# Nanobody variants against an archaeal metallo-beta-lactamase domain protein

The target was a metallo-beta-lactamase domain-containing protein from Candidatus Woesearchaeota.

Target sequence: MKMAAEQISENVWKVNADSNIFIIRLKNLVIIDAGNAAYKDQIIKDINSIIDPSEVEAVIFTHLHYDHIGCFDLFSNARFYASKQEIKNLRDNALGTVLEPALAARISKMKLDDITGLGISEFEVINSPGHTAGSICIRYGNILFTGDTKFQNGYGRTDLPTSVPEKMDETLEMIEGIEYDILCPGHDY

Starting nanobody (numbered sequentially, not by an antibody scheme): QVQLQESGGGLVQSGGSLRLSCAASRNDVNFDTMGWYRQAPGNQRELVASISRDGSTKYVDSVKGRFTISRDIAENTVYLQMNSLNPEDTAVYYCKGEELGPWAVAEYWGKGTQVTVSS

Co-folded model of the target and the binder:
């Protein structure tokens, strides 16, 4: 059964609407991915049931596909983070990085900070090239956020613009060696 | 639900041969890649061989020249011909199928078949 809003742990929540958005309450509020704009009304309702979006201090993008960044503008006071490689890809090929022309134009104008400057010691940032060249996973205690690199019963496509299929086998093997109890993928496939 | 079923395992003496087969329970699922993995006790599961729809193959170095992967696309079946077997080939062998969907690659695994190579 698919739940719109779900508590994953004491301080982690999931909002599902096509893709997954994760809310982590630390000293500050942090969001992992920003969903698909096609579901914005549902996403707004579900997020507001858990937190005030204006209080979010950081939004981390696992990668920059449109269905993971679509509702970025809900988080008016946040800083936005992505890997250096995803930011480079956005500058070199915005349409190929975002896969939606209007959103590509919008995201190209915003400030994206390199994830290495995030400064949250509870998070381990793990490069996971494959689905996109700059895809990342985040490890938080026993929880692994995998974006579209790994799903419960599969993995992300590697035949899209900015994909690096030659890296995906190594990436998936590396993830298999990571110790975690809870998988938090970018989709509930 | 598609299920993968391996067959052809068993006990064989060193230097012998076995042929593994893996068939899907339905023929209307089109796997883009099929492959064989193996796991010996105390070890991680490792790729043995894989084959893409276009016939491209990959092999782990330890089996090159001894094992041959092939598939019958029409029968949705993958085979592993294992020649010149040695005791280090002893493991449970698993079949994997990969189906390319619109958003993701779905992985399907068989339940495994035991191969035991006696000295």
């Amino acid at each position: 059964m698919k739940m719109a809003a779900e508590q994953i742990s004491e301080n982690v929540w999931k909002v599902n609407a096509d893709s997954n958005i994760f809310i982590i309450r630390l000293k500050n509020l942090v969001i992992i991915d920003a969903g698909n704009a096609a579901y914005k009304d549902q996403i707004i309702k579900d997020i507001n049931s858990i937190i005030d979006p204006s209080e979010v201090e950081a939004v981390i993008f696992t990668h920059l596909h449109y269905d993971h960044i679509g509702c970025f503008d809900l988080f008016s006071n946040a800083r936005f983070y992505a890997s250096k490689q995803e930011i480079k890809n956005l500058r070199d090929n915005a349409l190929g990085t975002v896969l939606e022309p209007a959103l590509a134009a919008r995201i190209s104008k915003m400030k994206l900070d390199d994830i290495t400057g995030l400064g949250i010691s509870e998070f381990e940032v793990i490069n996971s090239p494959g689905h996109t060249a700059g895809s990342i996973c985040i490890r938080y205690g026993n929880i692994l956020f995998t974006g579209d690199t790994k799903f419960q019963n599969g993995y992300g496509r590697t035949d899209l613009p900015t994909s690096v299929p030659e890296k995906m086998d190594e990436t998936l093997e590396m993830i298999e060696g990571i110790e975690y109890d809870i998988l938090c993928p970018g989709h509930d496939y | 639900q598609v299920q993968l079923q391996e067959s052809g395992g068993g006990l064989v003496q060193s230097g012998g041969s076995l042929r593994l087969s893996c068939a899907a329970s339905r023929n209307d699922v089109n796997f883009d890649t099929m492959g064989w993995y193996r796991q010996a006790p105390g070890n991680q599961r490792e790729l043995v061989a894989s084959i893409s729809r276009d016939g491209s193959t990959k092999y782990v170095d330890s089996v090159k020249g001894r094992f041959t992967i092939s598939r019958d696309i029409a029968e949705n079946t993958v085979y592993l011909q294992m020649n010149s077997l040695n005791p280090e080939d002893t493991a449970v062998y698993y079949c994997k199928g990969e189906e390319l969907g619109p958003w993701a690659v779905a992985e399907y695994w068989g339940k495994g078949t035991q191969v035991t190579v006696s000295s």

Every structure, and every gain, loss or lack of change described here, was estimated by computation rather than measured.

## CDR3 along target N153 to R157

Mutant 1 carried L100K/E107D in the binder's CDR3. L100 had rested against target R157, while E107 had made a main-chain hydrogen bond with target N153 and touched G154 and Y155. Predicted affinity fell sharply. No reliable binding pose emerged. A lysine beside an arginine may have been repelled, and the shorter aspartate may have covered less of the target strand.

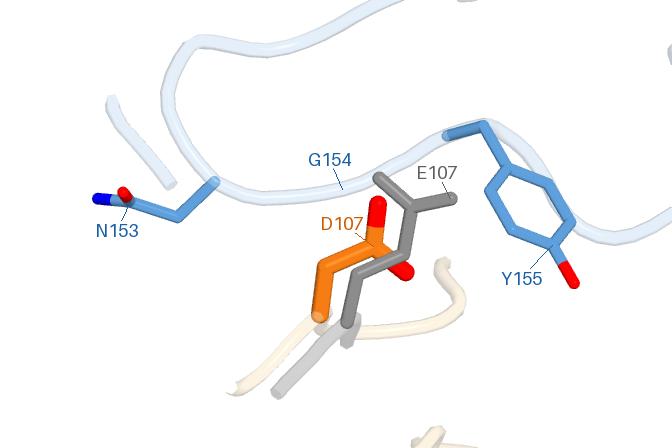
Binder change E107D near target N153, G154 and Y155, with the old side chain gray, the new one orange and target residues blue. These views use one predicted model apiece and draw its polar contacts as dashes; only those that persist from model to model count as bonds in the text.

In mutant 2, L100A/V105I/E107Q altered the same two positions and also V105, which had lain against target Y155 and paired with its backbone. The mutant was inferior by the score. I105 and Q107 kept their predecessors' contacts, but A100 no longer held target R157. Losing that contact was a plausible cause.

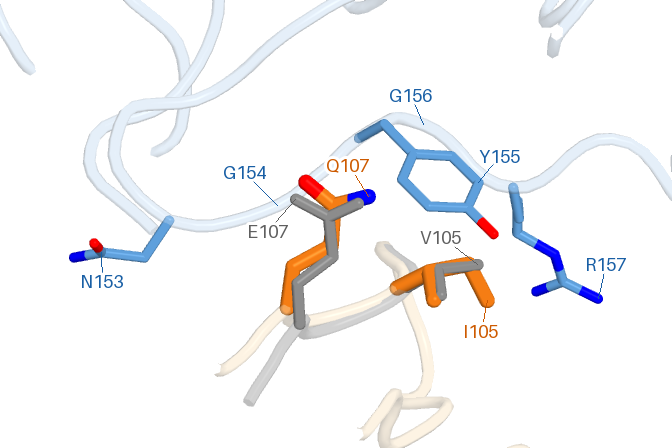
Binder changes V105I/E107Q beside target residues N153 to R157.

Mutant 3 introduced G101A/P102T/V105T. G101 had only grazed target R157, P102 had formed a backbone hydrogen bond to it, and V105 had lain along target Y155. Predicted affinity fell. Both threonines preserved the old contacts, A101 reached target Y189, and binder W103 gained contacts with target H65 and D67. However, binder K58 lost its salt bridge to target D169, and binder E98 stopped packing against target Y155. These losses, or the more polar residue at 105, may have outweighed the gains.

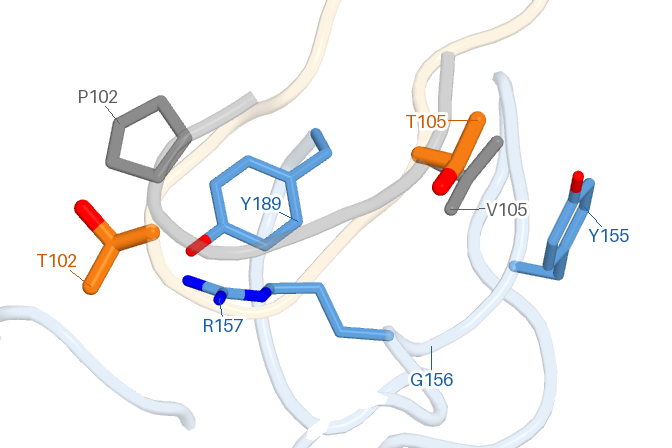
Binder changes V105T/P102T with target Y155, R157 and Y189.

P102A/V105G/E107S, mutant 4, replaced three residues that had made backbone hydrogen bonds to target R157, Y155 and N153, respectively. It was far inferior to the parent by the score and could not be placed confidently on the target. Smaller side chains can make the same backbone bonds, but they probably left the loop more flexible and Y155 less covered.

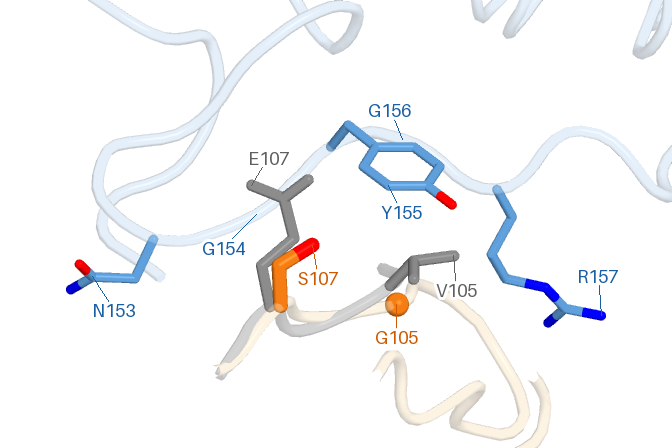
Binder changes E107S/V105G, laid onto the parent's pose, near target N153, Y155 and R157.

Mutant 5 combined E98Y/L100I. E98 had touched and hydrogen-bonded to target Y155, and L100 had leaned on target R157. A large fall in predicted affinity followed, and the pose was uncertain. Tyrosine may have been unable to reproduce the glutamate's bond, or isoleucine, which branches closer to the backbone than leucine, may have fitted poorly.

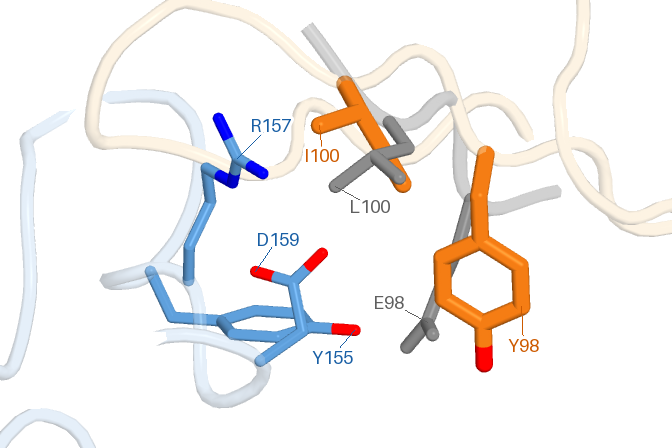
Binder changes E98Y/L100I near target Y155, R157 and D159.

In mutant 6, L100G/G101P/P102I rewrote the stretch that had met target R157 through side-chain packing, a glancing contact and a backbone bond. The score placed it far below the parent, with no dependable pose. Shifting both the glycine and the proline probably reshaped the turn, and the leucine side chain was gone as well.

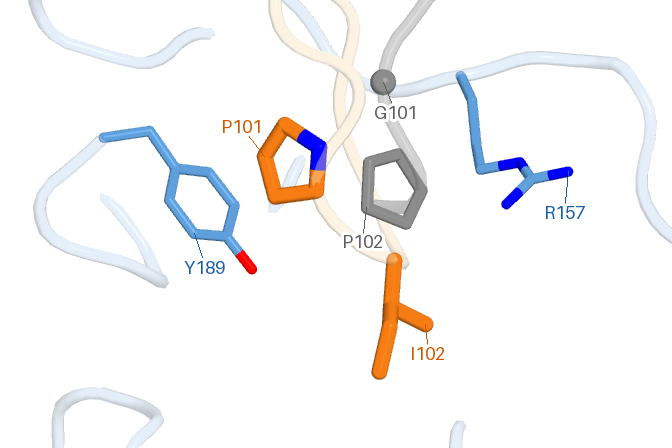
Binder changes P102I/G101P with target R157 and Y189.

Mutant 7, L100D/G101D/V105W, changed two neighbors of target R157 and the valine on target Y155. Predicted affinity fell steeply, and no convincing complex formed in the model. Aspartates might seem suited to an arginine, but target D159 lay nearby, and the much larger tryptophan may have obstructed the backbone pairing. The starting design remained the parent.

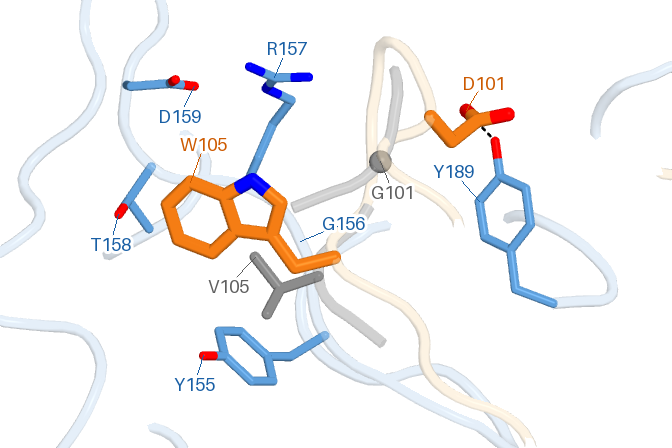
Binder changes V105W/G101D near target Y155, R157, D159 and Y189.

## CDR3 beside target Y189 and Y155

Mutant 8 carried G101I/A106L. G101 had made only marginal contact with target R157, as had A106 with target N153 and G154. This mutant was superior by the score and became the parent. Both new side chains settled against target Y189, and I101 made a backbone hydrogen bond to R157, although the salt bridge from binder K58 to target D169 was lost. Burying the tyrosine ring with aliphatic groups probably helped, but neither change was tested alone.

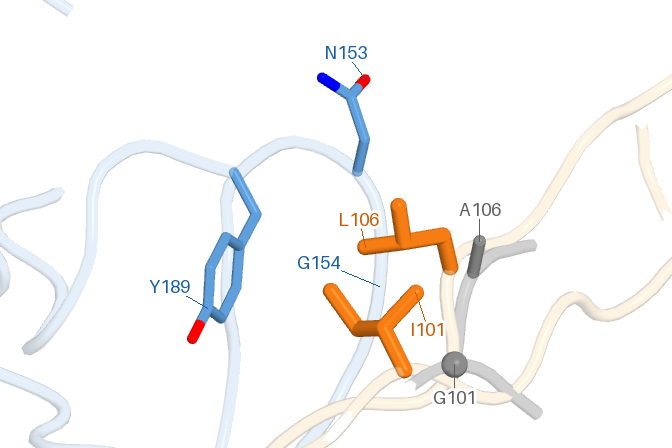
Binder changes A106L/G101I with target N153, G154 and Y189.

Mutant 9 added I101V/V105I/L106F to this parent. I101 and L106 had both covered target Y189, I101 had also bonded to target R157, and V105 had paired with target Y155. Predicted affinity fell greatly, and the pose became unreliable. All three replacements were nonpolar, which suggested that shape mattered beyond hydrophobicity.

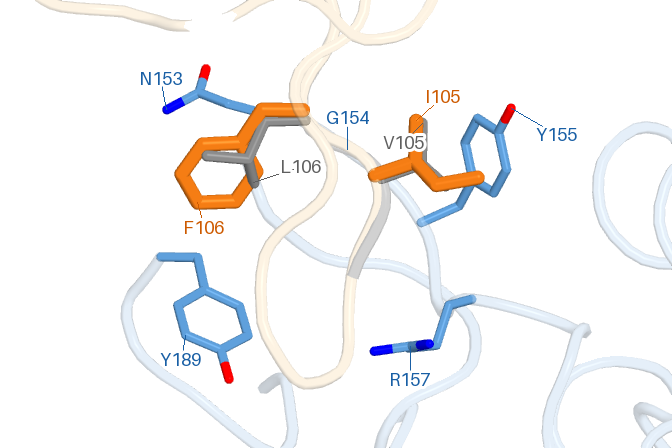
Binder changes V105I/L106F near target Y155, R157 and Y189.

V105L/L106W/E107S, mutant 10, altered consecutive residues that had contacted target Y155, Y189 and N153, respectively. By the score it was markedly inferior. No pose could be trusted, so the cause was uncertain. Leucine favors an extended strand less than valine does, and tryptophan may have crowded Y189.

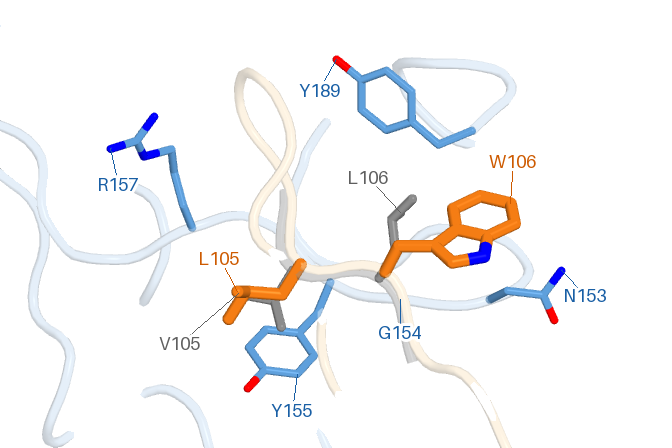
Binder changes V105L/L106W with target N153, Y155 and Y189.

## CDR1, CDR2 and the CDR3 tip

Mutant 11 carried N30R/R53I/P102L. N30 in CDR1 and R53 in CDR2 had had no lasting contact with the target, while P102 had bonded through its backbone to target R157. Predicted affinity rose, and all three changes were carried forward in the new parent. R30 and I53 still made no stable target contact, and L102 kept the same bond, so the contacts did not explain the gain. Removing proline may have let the loop tip relax.

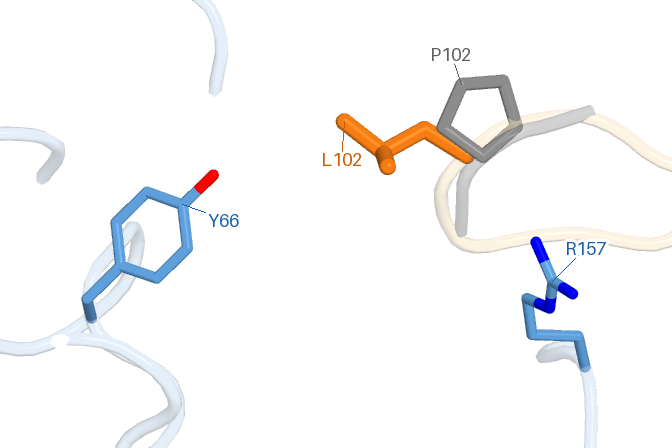
Binder change P102L near target Y66 and R157.

Mutant 12 introduced E98Y/L102Y/E107L. In the parent, E98 had just brushed target Y155, L102 had bonded to target R157, and E107 had bonded to target N153 while touching Y155. The result was inferior by the score. Y102 kept its backbone bond and added a hydrogen bond to target Y66, and L107 retained the glutamate's contacts. Y98, however, had no persistent partner, and binder V105 lost a contact with target R157. The extra bond apparently did not offset looser packing.

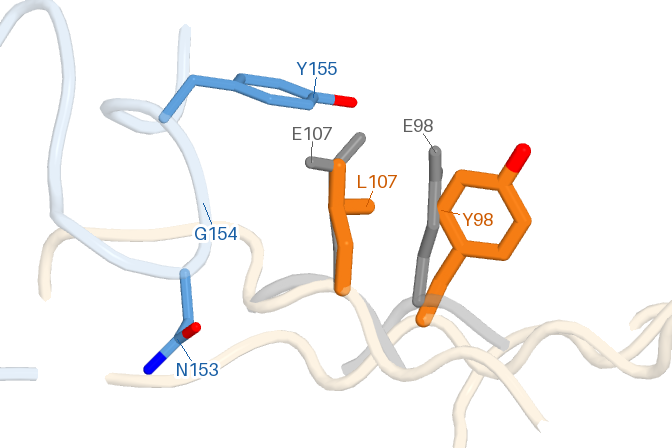
Binder changes E107L/E98Y beside target N153, G154 and Y155.

In mutant 13, the changes were L100V/W103F/L106F. L100 had touched target R157, and L106 target Y189. In this parent, W103 had nestled among target H65, Y66, D67, L99, L160 and H187, hydrogen-bonding to D67 and pairing with the backbone of R157. Predicted affinity fell heavily, and no credible pose remained. Phenylalanine is smaller than tryptophan and lacks its ring NH, so it probably suited this pocket less well, though the other changes may have contributed.

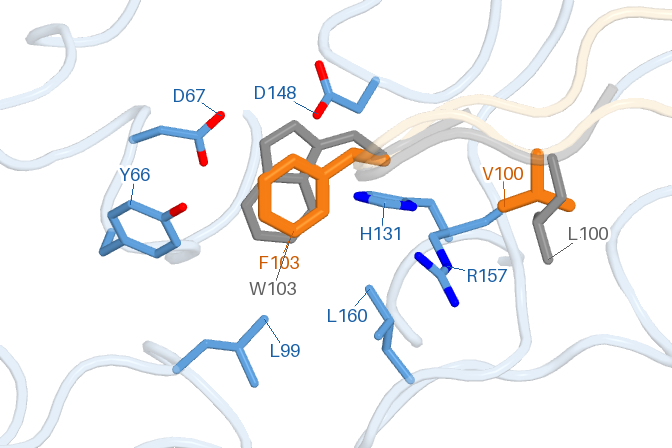
Binder changes W103F/L100V with target Y66, D67, L99, R157 and L160.

Mutant 14 combined I101D/L102Q/A104F. I101 and L102 had made backbone bonds to target R157, I101 had covered target Y189, and A104 had sat against target F151 and Y189. It proved far inferior by the score. Q102 and F104 kept the old contacts, and binder E98 packed on target Y155 again, but D101 lost Y189 and only skimmed R157. Binder L100 also left R157, and binder W103 lost target H65 and Y66. A charge at 101 or extra bulk at 104 may have displaced the tip.

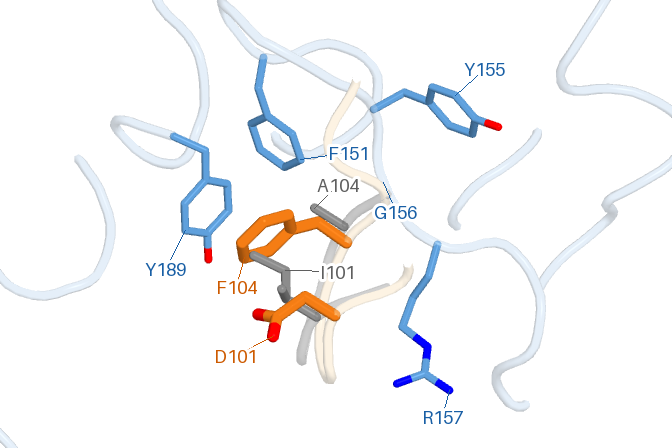
Binder changes A104F/I101D near target F151, R157 and Y189.

L102P/E107N, mutant 15, restored the original proline at the position bonded to target R157 and replaced the glutamate that had met target N153 and Y155. The fall in predicted affinity was large. Both backbone bonds survived, but N107 no longer packed against Y155, binder W103 lost target H187, and binder V105 lost target R157. The result was consistent with a benefit from leucine at 102, although the shorter side chain at 107 could also have accounted for it.

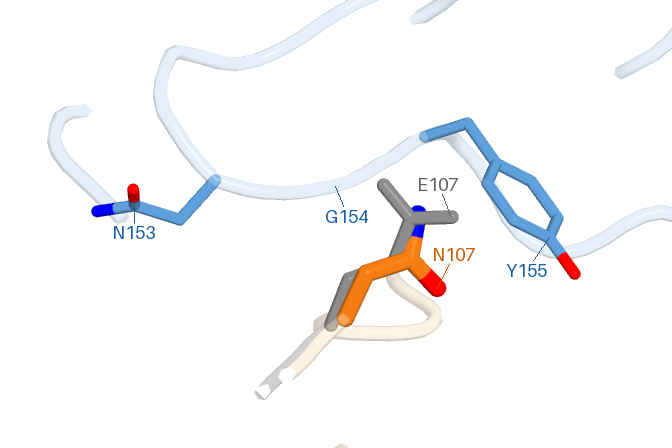
Binder change E107N beside target N153, G154 and Y155.

## The target pocket at D67 and the F151/Y189 surface

Mutant 16 carried W103Q/A104W. W103 had occupied the pocket around target D67, and A104 had touched target F151 and Y189. This mutant was greatly inferior by the score and lacked a well-defined pose. Glutamine could donate a hydrogen bond but offered no broad ring surface, while tryptophan at 104 was probably too large for the alanine's place.

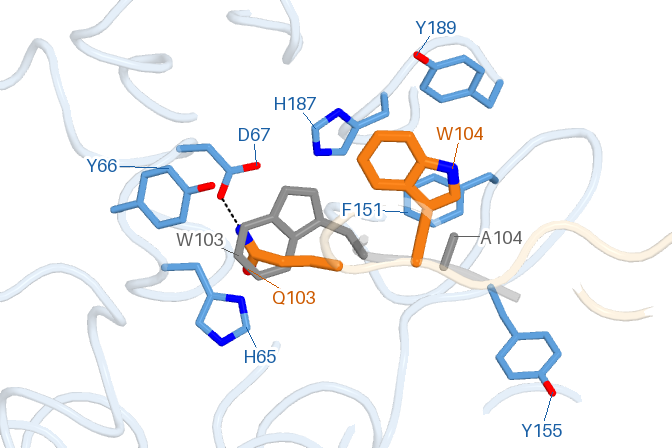
Binder changes W103Q/A104W with target H65, Y66, D67, F151 and Y189.

Mutant 17, L100F/A104F/L106M, changed the leucine on target R157, the alanine on target F151 and Y189, and the leucine on Y189. Predicted affinity fell substantially, and the model found no secure placement. As in the other mutants with an aromatic residue at 104, crowding was a possible but unproven cause.

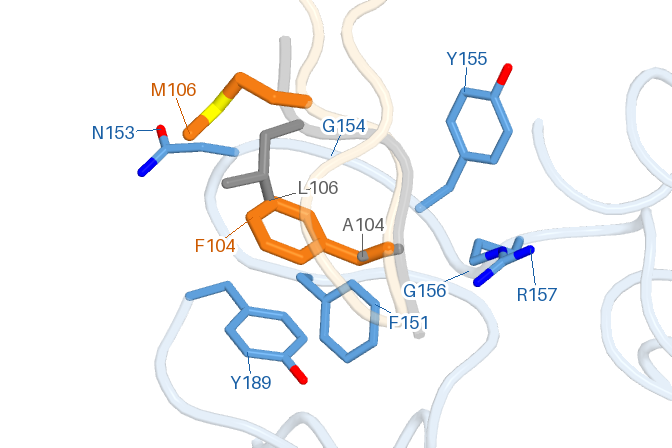
Binder changes A104F/L106M near target F151, R157 and Y189.

In mutant 18, W103D/L106M replaced the tryptophan in the target's D67 pocket and the leucine on target Y189. It was much inferior to the parent by the score. M106 touched target N153 and Y189. D103 kept the backbone pairing with target R157, contacted Y189 and hydrogen-bonded to both it and target H187. However, it gave up the tryptophan's pocket packing and lay close to target D67 and D148, where like charges probably repelled.

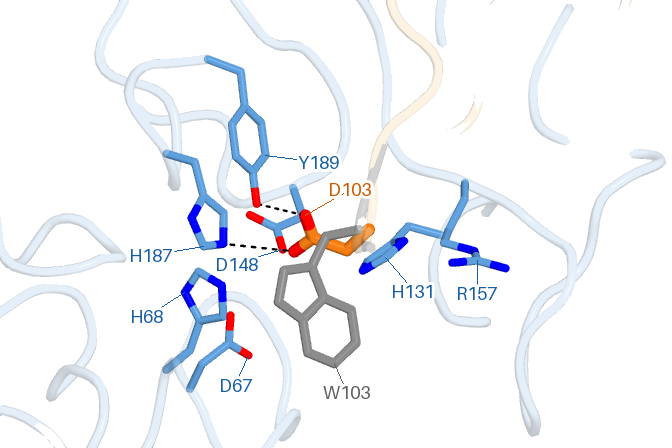
Binder change W103D with target D67, D148, R157, H187 and Y189.

## What the target wants from a binder

The best design was mutant 11, which differed from the start by N30R/R53I/G101I/P102L/A106L. It was far superior to the start by the score, and its interface was predicted with moderate confidence.

Final nanobody: QVQLQESGGGLVQSGGSLRLSCAASRNDVRFDTMGWYRQAPGNQRELVASISIDGSTKYVDSVKGRFTISRDIAENTVYLQMNSLNPEDTAVYYCKGEELILWAVLEYWGKGTQVTVSS

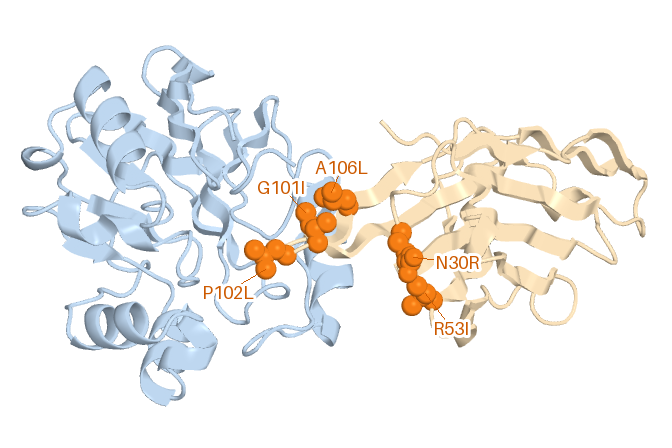
The final complex, with the target pale blue, the binder pale orange and side chains that differ from the start as orange spheres.

The predictions favored an interface carried by binder CDR3 positions 100 to 107. Every mutant combined several changes, so preferences at single positions remained inferences. At 103, they favored tryptophan, which filled the pocket lined by target H65, Y66, D67, L99, L160 and H187 and hydrogen-bonded to D67. Around it, they favored aliphatic residues: I101 and L106 on target Y189, a small A104 against target F151 and Y189, and L100 on target R157.

Main-chain hydrogen bonds anchored binder positions 101 to 103 to target R157, V105 to target Y155, and E107 to target N153. Keeping such bonds was not sufficient, since several inferior mutants retained them. The predictions favored leucine at 102, valine at 105 and glutamate at 107, the last two also packing against Y155.

The predictions disfavored mutants with acidic residues at 100, 101 or 103, the last lying near target D67 and D148, and those with aromatic residues at 104 to 106. No mutant that replaced L100, W103, V105 or E107 improved on its parent, even when the replacement was chemically similar.